A site that mixes exposed aromatic rings with charged side chains asks two things of a binder: cover the nonpolar surface, and leave the polar groups with partners or with water. The target here, a lipoprotein from Gammaproteobacteria, presents such a site across its strands and adjoining loops. The binder is a 124-residue nanobody.

Target sequence: MKKLLAVCVIGLASFLSGCGDDGIYGSYVNKQYGVKLDVQKDVIKFRDSVFTVKEWDESKKPVYIARTQNKDLGSWTFKIEKVKQGVVYQGAVFEKD

Starting nanobody: QVQLVETGGGLVQPGGSLRLSCAASGFTFSNYDFGWARQVPGKGLEWVSYIADDGQSLYQSSVKGRFTISRDNAKSTVYLQMNSLKPEDTAVYYCARGLPGFPSFYILSDYDYWGQGTQVTVSS

Predicted starting complex, target first:
Amino acid sequence: MKKLLAVCVIGLASFLSGCGDDGIYGSYVNKQYGVKLDVQKDVIKFRDSVFTVKEWDESKKPVYIARTQNKDLGSWTFKIEKVKQGVVYQGAVFEKD
Amino acid sequence: QVQLVETGGGLVQPGGSLRLSCAASGFTFSNYDFGWARQVPGKGLEWVSYIADDGQSLYQSSVKGRFTISRDNAKSTVYLQMNSLKPEDTAVYYCARGLPGFPSFYILSDYDYWGQGTQVTVSS
Repeated sequence: MKKLLAVCVIGLASFLSGCGDDGIYGSYVNKQYGVKLDVQKDVIKFRDSVFTVKEWDESKKPVYIARTQNKDLGSWTFKIEKVKQGVVYQGAVFEKD
Repeated sequence: QVQLVETGGGLVQPGGSLRLSCAASGFTFSNYDFGWARQVPGKGLEWVSYIADDGQSLYQSSVKGRFTISRDNAKSTVYLQMNSLKPEDTAVYYCARGLPGFPSFYILSDYDYWGQGTQVTVSS
């Protein structure tokens, strides 16, 4: 259990730019390791792997859960938390690119 | 200070079982993913299995259904239950810690610390 960072609870609605939940789709980069995370409706790209999204569960915002499949690796569930500067995945911050 | 120590290897007949243990110390165990890899005689190092911090697991196709990776966060230990062993499973087995912040999967360069290994020999 890599701890998700304590979520900064932004009580404002998503109509404010740069604060609140403006969706999960985007390109993100972890600056510490130079690793990209590309999140799209139908595809998540991470490292050298492409994961086809079968289902999004958005009921636990700001955490977005994607059930995915990859042709070589099989099924994998991504749990990604939206934060002000980007997303948190597996305890690491990926800033919006 | 980071240490991974494998135990549980040995000699076993084909069809037998072994359980490998990987005792971890020097870091907060529950924050990391882990994997097993093996050095088969005459081949390079190959990935065997991976377990994420949430318990999701992946396996190399040749061991699926026979091997089970697991973790016990309270004991800071990773396990590999190896059933229905074959002579081709003969190898030195290594436990490895994944890089912080992402799944290492089958990518061996995404593991930053490795144990000393334990020999598994499957032979009549």

Every structure and outcome below reflects a computational prediction of the interface, not an experiment. Residues are numbered sequentially along each chain, not by an antibody scheme.

At the start, the binder's CDR2 gathers around target Trp76, while its CDR3 lies against a mostly aromatic patch that includes target Tyr33, Phe46 and Tyr89. Binder aspartates pair with target Lys2, Arg47 and Lys79. Each step mutates the running best, the nanobody with the best predicted binding so far.

## Step 1: Positions 50 and 107

Changing Tyr50 to Phe and Ile107 to Val is predicted to help binding. The ring at position 50 still rests on target Trp76 without its hydroxyl. Val107 settles against target Arg47, where isoleucine had no steady contact, while the salt bridge from binder Asp54 to target Lys79 is lost. The new packing may explain the gain, but neither mutation is tested alone. Both are carried forward.

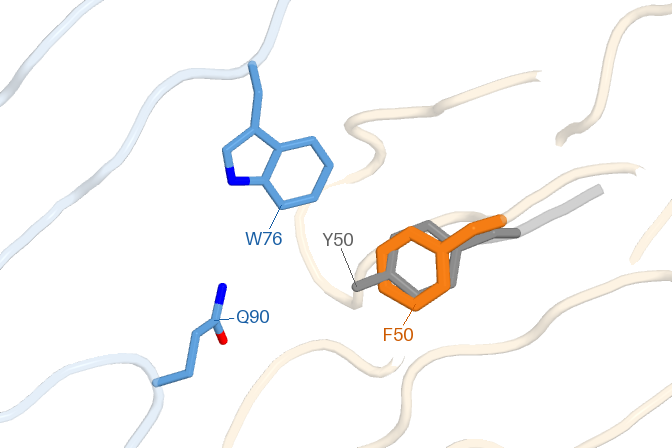
Tyr50 to Phe beside target Trp76 and Gln90, with the old side chain in gray, the new one in orange and target residues in blue. Here and below, any dashes link polar atoms that lie close in one sampled model; the text goes by what most predictions agree on, which may be fewer bonds.

## Step 2: Positions 53 and 58

With Asp53 to Thr and Leu58 to Val in place, the binder is predicted to roughly match the running best. Asp53 only grazes target Gln90, so there is little to lose, and Val58 keeps leucine's contacts with target Leu73 and Trp76. A smaller aliphatic group seems adequate here. The bridge to target Lys79 returns without evident benefit, and neither mutation is kept.

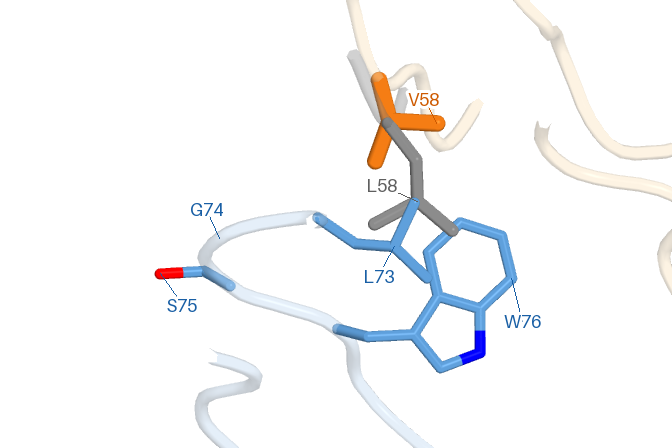
Leu58 to Val beside target Leu73, Gly74, Ser75 and Trp76.

## Step 3: Position 110

Carrying Asp110 to Pro, the binder is impaired in predicted binding. Aspartate forms a salt bridge with target Arg47, whereas proline finds no steady partner. Binder Pro103 also loses contact with target Trp76, although the bridge to target Lys79 reappears. The missing charge pair is the likely cost, perhaps along with proline's constraint on the backbone. Asp110 stays.

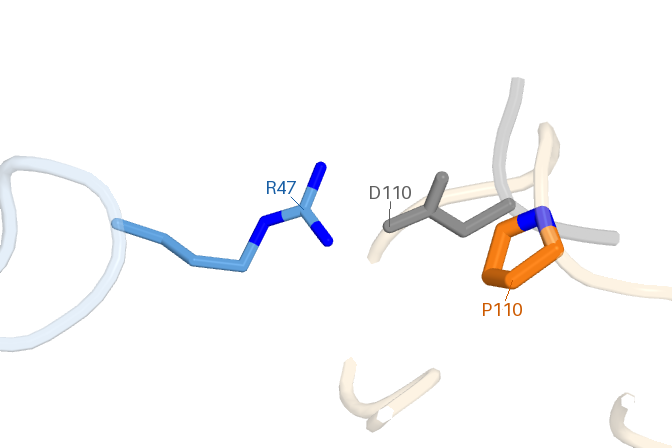
Asp110 to Pro beside target Arg47.

## Step 4: Positions 52 and 106

If the binder undergoes Ala52 to Phe and Tyr106 to Asp, its complex is expected to form far less readily. In the running best, Ala52 sits against target Trp76, and Tyr106 touches target Leu73 while hydrogen bonding to target Ser49 and the Arg47 backbone. The variant cannot be placed reliably, so its contacts are unknown. Phenylalanine may crowd the tryptophan, and aspartate lacks tyrosine's reach and nonpolar face. Both are dropped.

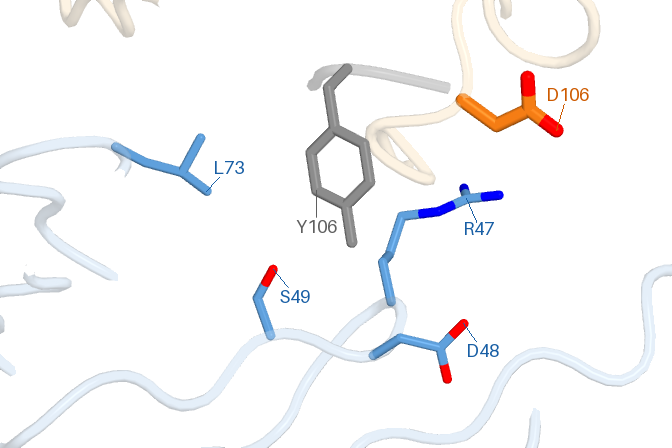
Tyr106 to Asp, overlaid on the earlier design's pose, near target Arg47, Asp48, Ser49 and Leu73.

## Step 5: Positions 54 and 102

Carrying Asp54 to His and Phe102 to Tyr, the binder is predicted to bind far worse than the running best. Asp54 only brushes target Lys79 at this stage, but Phe102 nestles among target Tyr33, Val35 and Arg47. No dependable pose emerges for the variant. A hydroxyl may be unwelcome in that largely nonpolar patch, and histidine removes a negative charge near the lysine. Neither is retained.

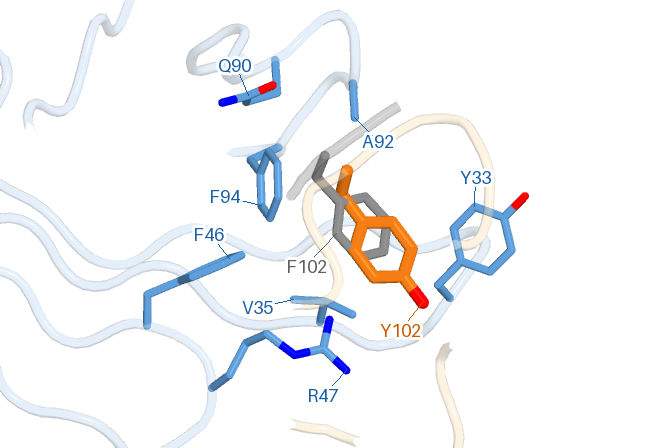
Phe102 to Tyr among target residues including Tyr33, Val35, Phe46 and Arg47.

## Step 6: Positions 53 and 105

Changing Asp53 to Asn and Phe105 to Leu hurts computed binding. Asp53 is peripheral, while Phe105 meets three target rings, Phe46, Phe51 and Trp76. Leucine may fit this cluster less well than a flat ring, but the variant's placement is uncertain and the two effects cannot be separated. The running best stands.

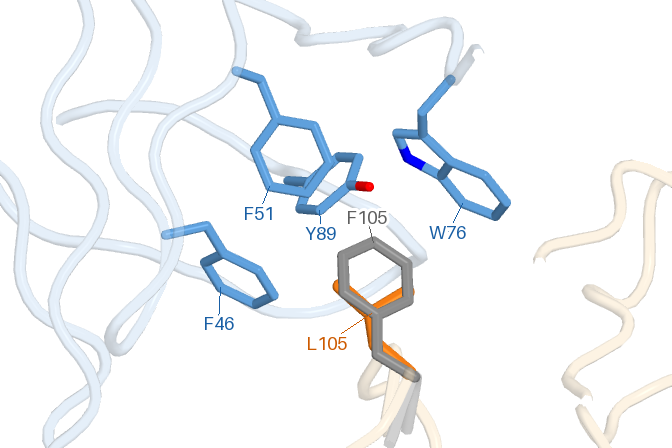
Phe105 to Leu beside target Phe46, Phe51, Trp76 and Tyr89.

## Step 7: Positions 103 and 106

With Pro103 to Lys and Tyr106 to Trp in place, the binder is expected to underperform the running best. Pro103 lies against target Phe46, Trp76, Tyr89 and Gln90, and lysine would bring charge and flexibility to that compact contact. Tryptophan keeps position 106 aromatic but alters its size and hydrogen bonding. Either could be responsible, since the variant has no trustworthy pose to inspect. Both are set aside.

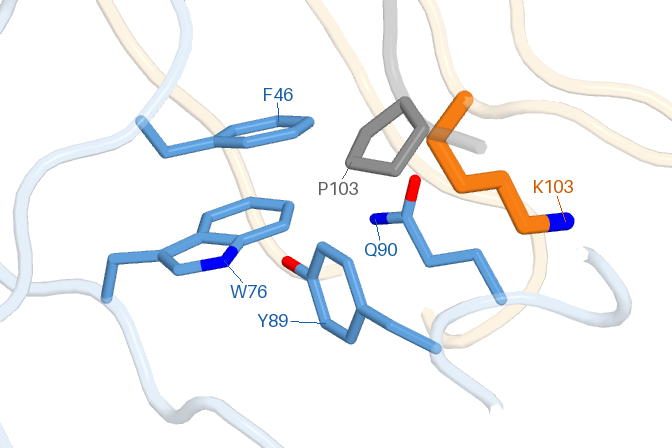
Pro103 to Lys beside target Phe46, Trp76, Tyr89 and Gln90.

## Step 8: Position 101

Carrying Gly101 to Asn, the binder improves on the running best in predicted binding. Glycine makes a main-chain hydrogen bond with the backbone of target Ala92, whereas asparagine rests against target Gly91. A target glycine leaves room for close approach, which the added side chain plausibly exploits. As the only mutation, Asn101 earns the credit and is carried forward.

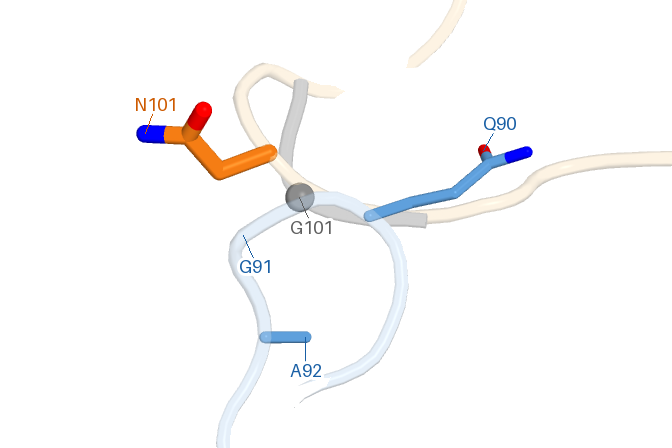
Gly101 to Asn beside target Gln90, Gly91 and Ala92.

## Step 9: Position 31

If the binder undergoes Asn31 to Asp, its complex is expected to form about as readily. This CDR1 position makes no lasting contact with the target in either form, so the added charge apparently has nothing to act on. Asn31 stays.

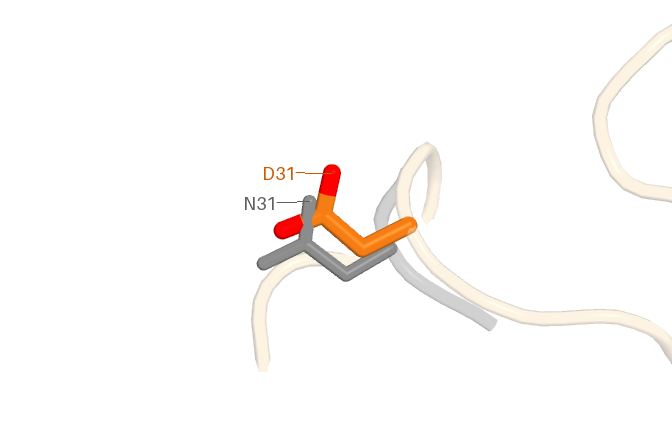
Asn31 to Asp, with no target residue near enough to be drawn.

## Step 10: Positions 58 and 104

Carrying Leu58 to Asp and Ser104 to Asp, the binder is predicted to bind far worse. Leu58 covers target Leu73 and Trp76, while Ser104 just reaches target Arg47. The variant finds no convincing pose. Since valine was tolerated at 58, the cost of stripping water from a carboxylate on this nonpolar surface is a reasonable explanation, though Asp104 may contribute. Both are discarded.

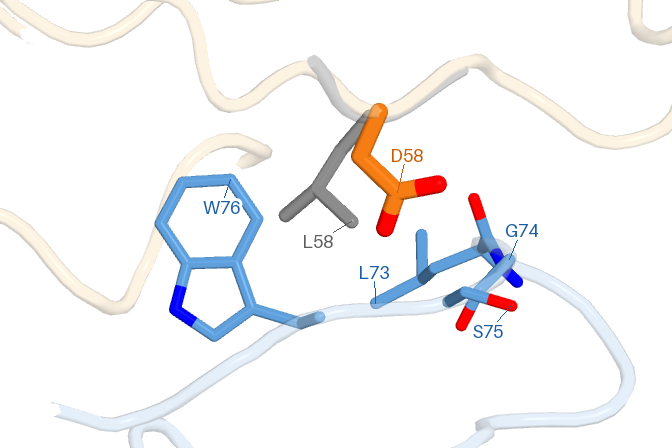
Leu58 to Asp, overlaid on the earlier design's pose, near target Leu73, Gly74, Ser75 and Trp76.

## Step 11: Positions 57 and 102

Changing Ser57 to Ile and Phe102 to Arg greatly hurts modelled binding. Position 57 skims target Ser75 and Trp76 before and after. Arg102 still touches target Tyr33, but gives up the packing against target Val35 and Arg47 and puts its positive charge near that arginine. Repulsion and lost nonpolar contact probably outweigh a regained bridge to target Lys79. Neither mutation is kept.

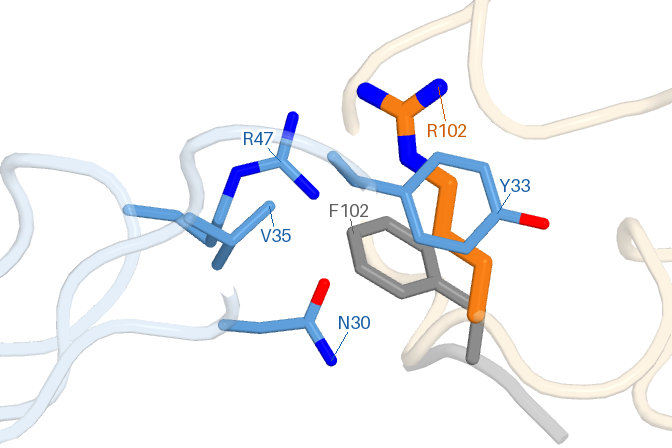
Phe102 to Arg beside target Asn30, Tyr33, Val35 and Arg47.

## Step 12: Positions 103 and 107

With Pro103 to Leu and Val107 to Asp in place, the binder is predicted to fall short of the running best. Leu103 keeps proline's contacts with target Phe46, Tyr89 and Gln90 and adds Trp76. Asp107 replaces packing against target Arg47 with a salt bridge. These contacts look favorable and do not explain the loss, although giving up proline's rigidity is one possible cost. The running best is unchanged.

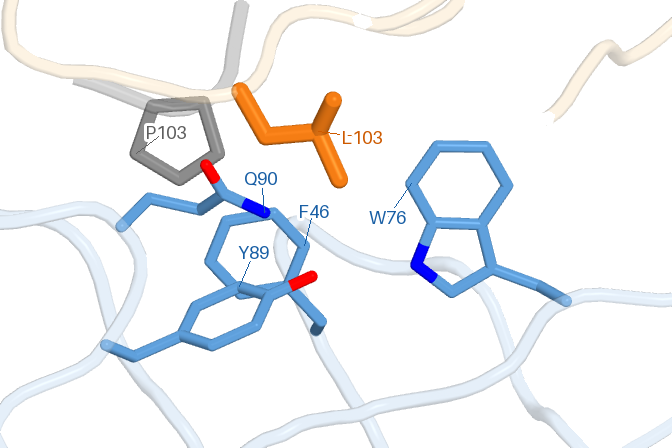
Pro103 to Leu beside target Phe46, Trp76, Tyr89 and Gln90.

## Step 13: Positions 56 and 106

Carrying Gln56 to Thr and Tyr106 to Gln, the binder is severely impaired in predicted binding. Gln56 lies along target Trp76 and Thr77 and hydrogen bonds to the latter's backbone. Threonine may be too short to do the same, and glutamine at 106 offers no ring to target Leu73. Both ideas remain tentative without a reliable pose, and the pair is dropped.

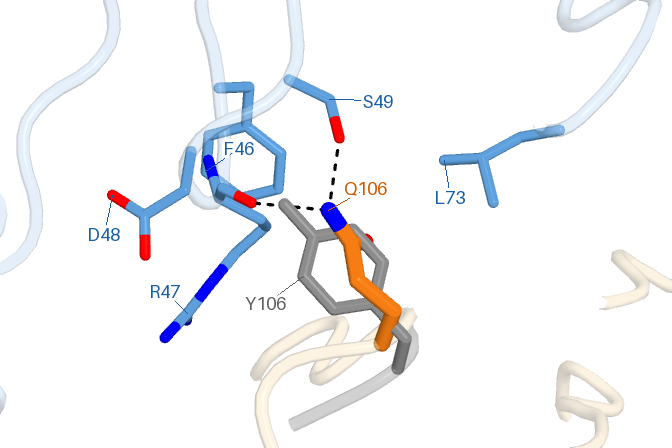
Tyr106 to Gln near target Phe46, Arg47, Asp48, Ser49 and Leu73.

## Step 14: Positions 103 and 106

If the binder undergoes Pro103 to Leu and Tyr106 to Ser, its complex is expected to form far less readily. Leu103 packs as in step 12 and adds a backbone hydrogen bond to target Arg47. Ser106 loses both of tyrosine's hydrogen bonds and scarcely reaches target Leu73. The drop exceeds that of step 12, which shares Leu103, suggesting that the tyrosine matters. Neither mutation is retained.

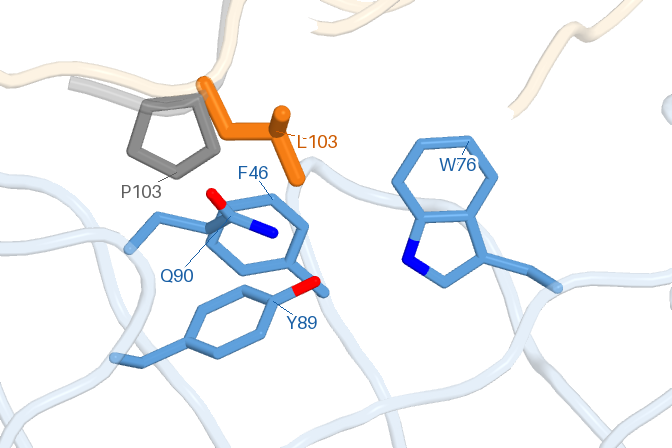
Pro103 to Leu among target Phe46, Trp76, Tyr89 and Gln90.

## Step 15: Positions 50 and 105

Carrying Phe50 to Tyr and Phe105 to Gly, the binder is predicted to bind better than the running best. The restored Tyr50 stays on target Trp76 and now hydrogen bonds to target Gln90. Gly105 gives up all of phenylalanine's packing against target Phe46, Arg47, Phe51 and Trp76.

Elsewhere, binder Asp33 also bonds to target Gln90, binder Asp54 regains target Lys79, and binder Phe102 trades target Arg47 for Asn30. Glycine may let the loop resettle in a way that leucine in step 6 could not, but its contribution cannot be separated from that of Tyr50. Both are carried forward.

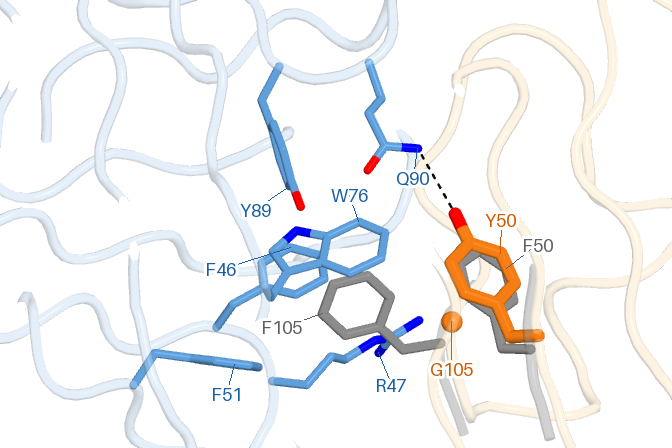
Phe105 to Gly and Phe50 to Tyr, with target Phe46, Arg47, Phe51, Trp76, Tyr89 and Gln90.

## Step 16: Positions 56 and 57

Changing Gln56 to Tyr and Ser57 to Met sharply weakens predicted binding. Gln56 grips the backbone of target Thr77, while Ser57 is at the margin of the interface. The variant's position is unresolved. As in step 13, losing glutamine's fit is a plausible cause, but again a second mutation clouds the reading. Both are set aside.

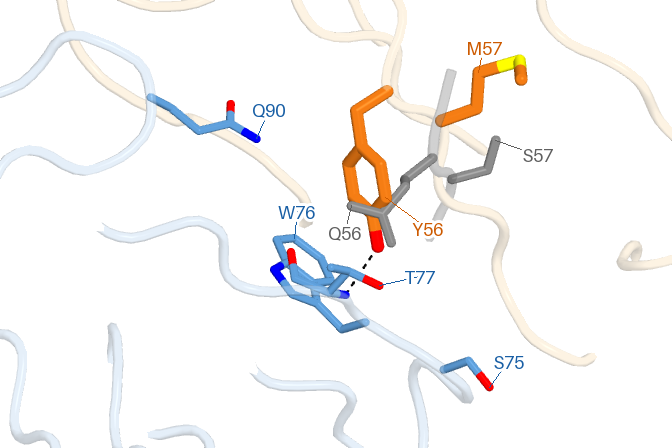
Gln56 to Tyr and Ser57 to Met near target Ser75, Trp76, Thr77 and Gln90.

## The resulting design

The best design comes from step 15 and differs from the start by Gly101 to Asn, Phe105 to Gly and Ile107 to Val. Its predicted binding is far better than the starting nanobody's, and its interface is modelled with moderate confidence.

Final nanobody: QVQLVETGGGLVQPGGSLRLSCAASGFTFSNYDFGWARQVPGKGLEWVSYIADDGQSLYQSSVKGRFTISRDNAKSTVYLQMNSLKPEDTAVYYCARGLPNFPSGYVLSDYDYWGQGTQVTVSS

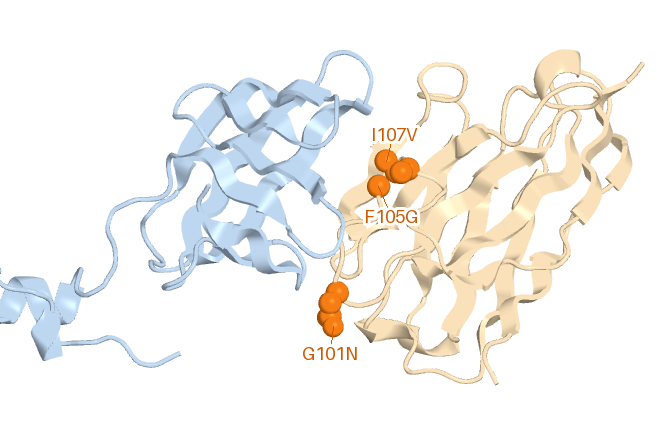
The final complex, with the target in pale blue, the binder in pale orange and side chains that differ from the start as orange spheres.

## What the site asks of a binder

The predictions favor close nonpolar contact on two patches. Around target Trp76 and Leu73, the binder supplies a ring at 50, a small residue at 52 and an aliphatic group at 58. On the second patch, binder Phe102 covers target Tyr33 and Val35, and binder Pro103 covers target Phe46 and Tyr89. Asparagine is preferred to glycine at 101, while 105 needs no side chain when Tyr50 is present.

The favored polar contacts join binder Gln56 to the target Thr77 backbone, binder Tyr106 to target Ser49, and binder Asp110 to target Arg47, against which binder Val107 also rests. Hydrogen bonds to target Gln90 accompany the last gain, whereas the bridge to target Lys79 does not track the outcome.

The predictions argue against removing the carboxylate at 110 in favor of proline. Less certainly, because the mutations came in pairs, they also disfavor charge at 58, 102 or 103, bulk at 52, and replacing binder Gln56, Phe102, Pro103 or Tyr106.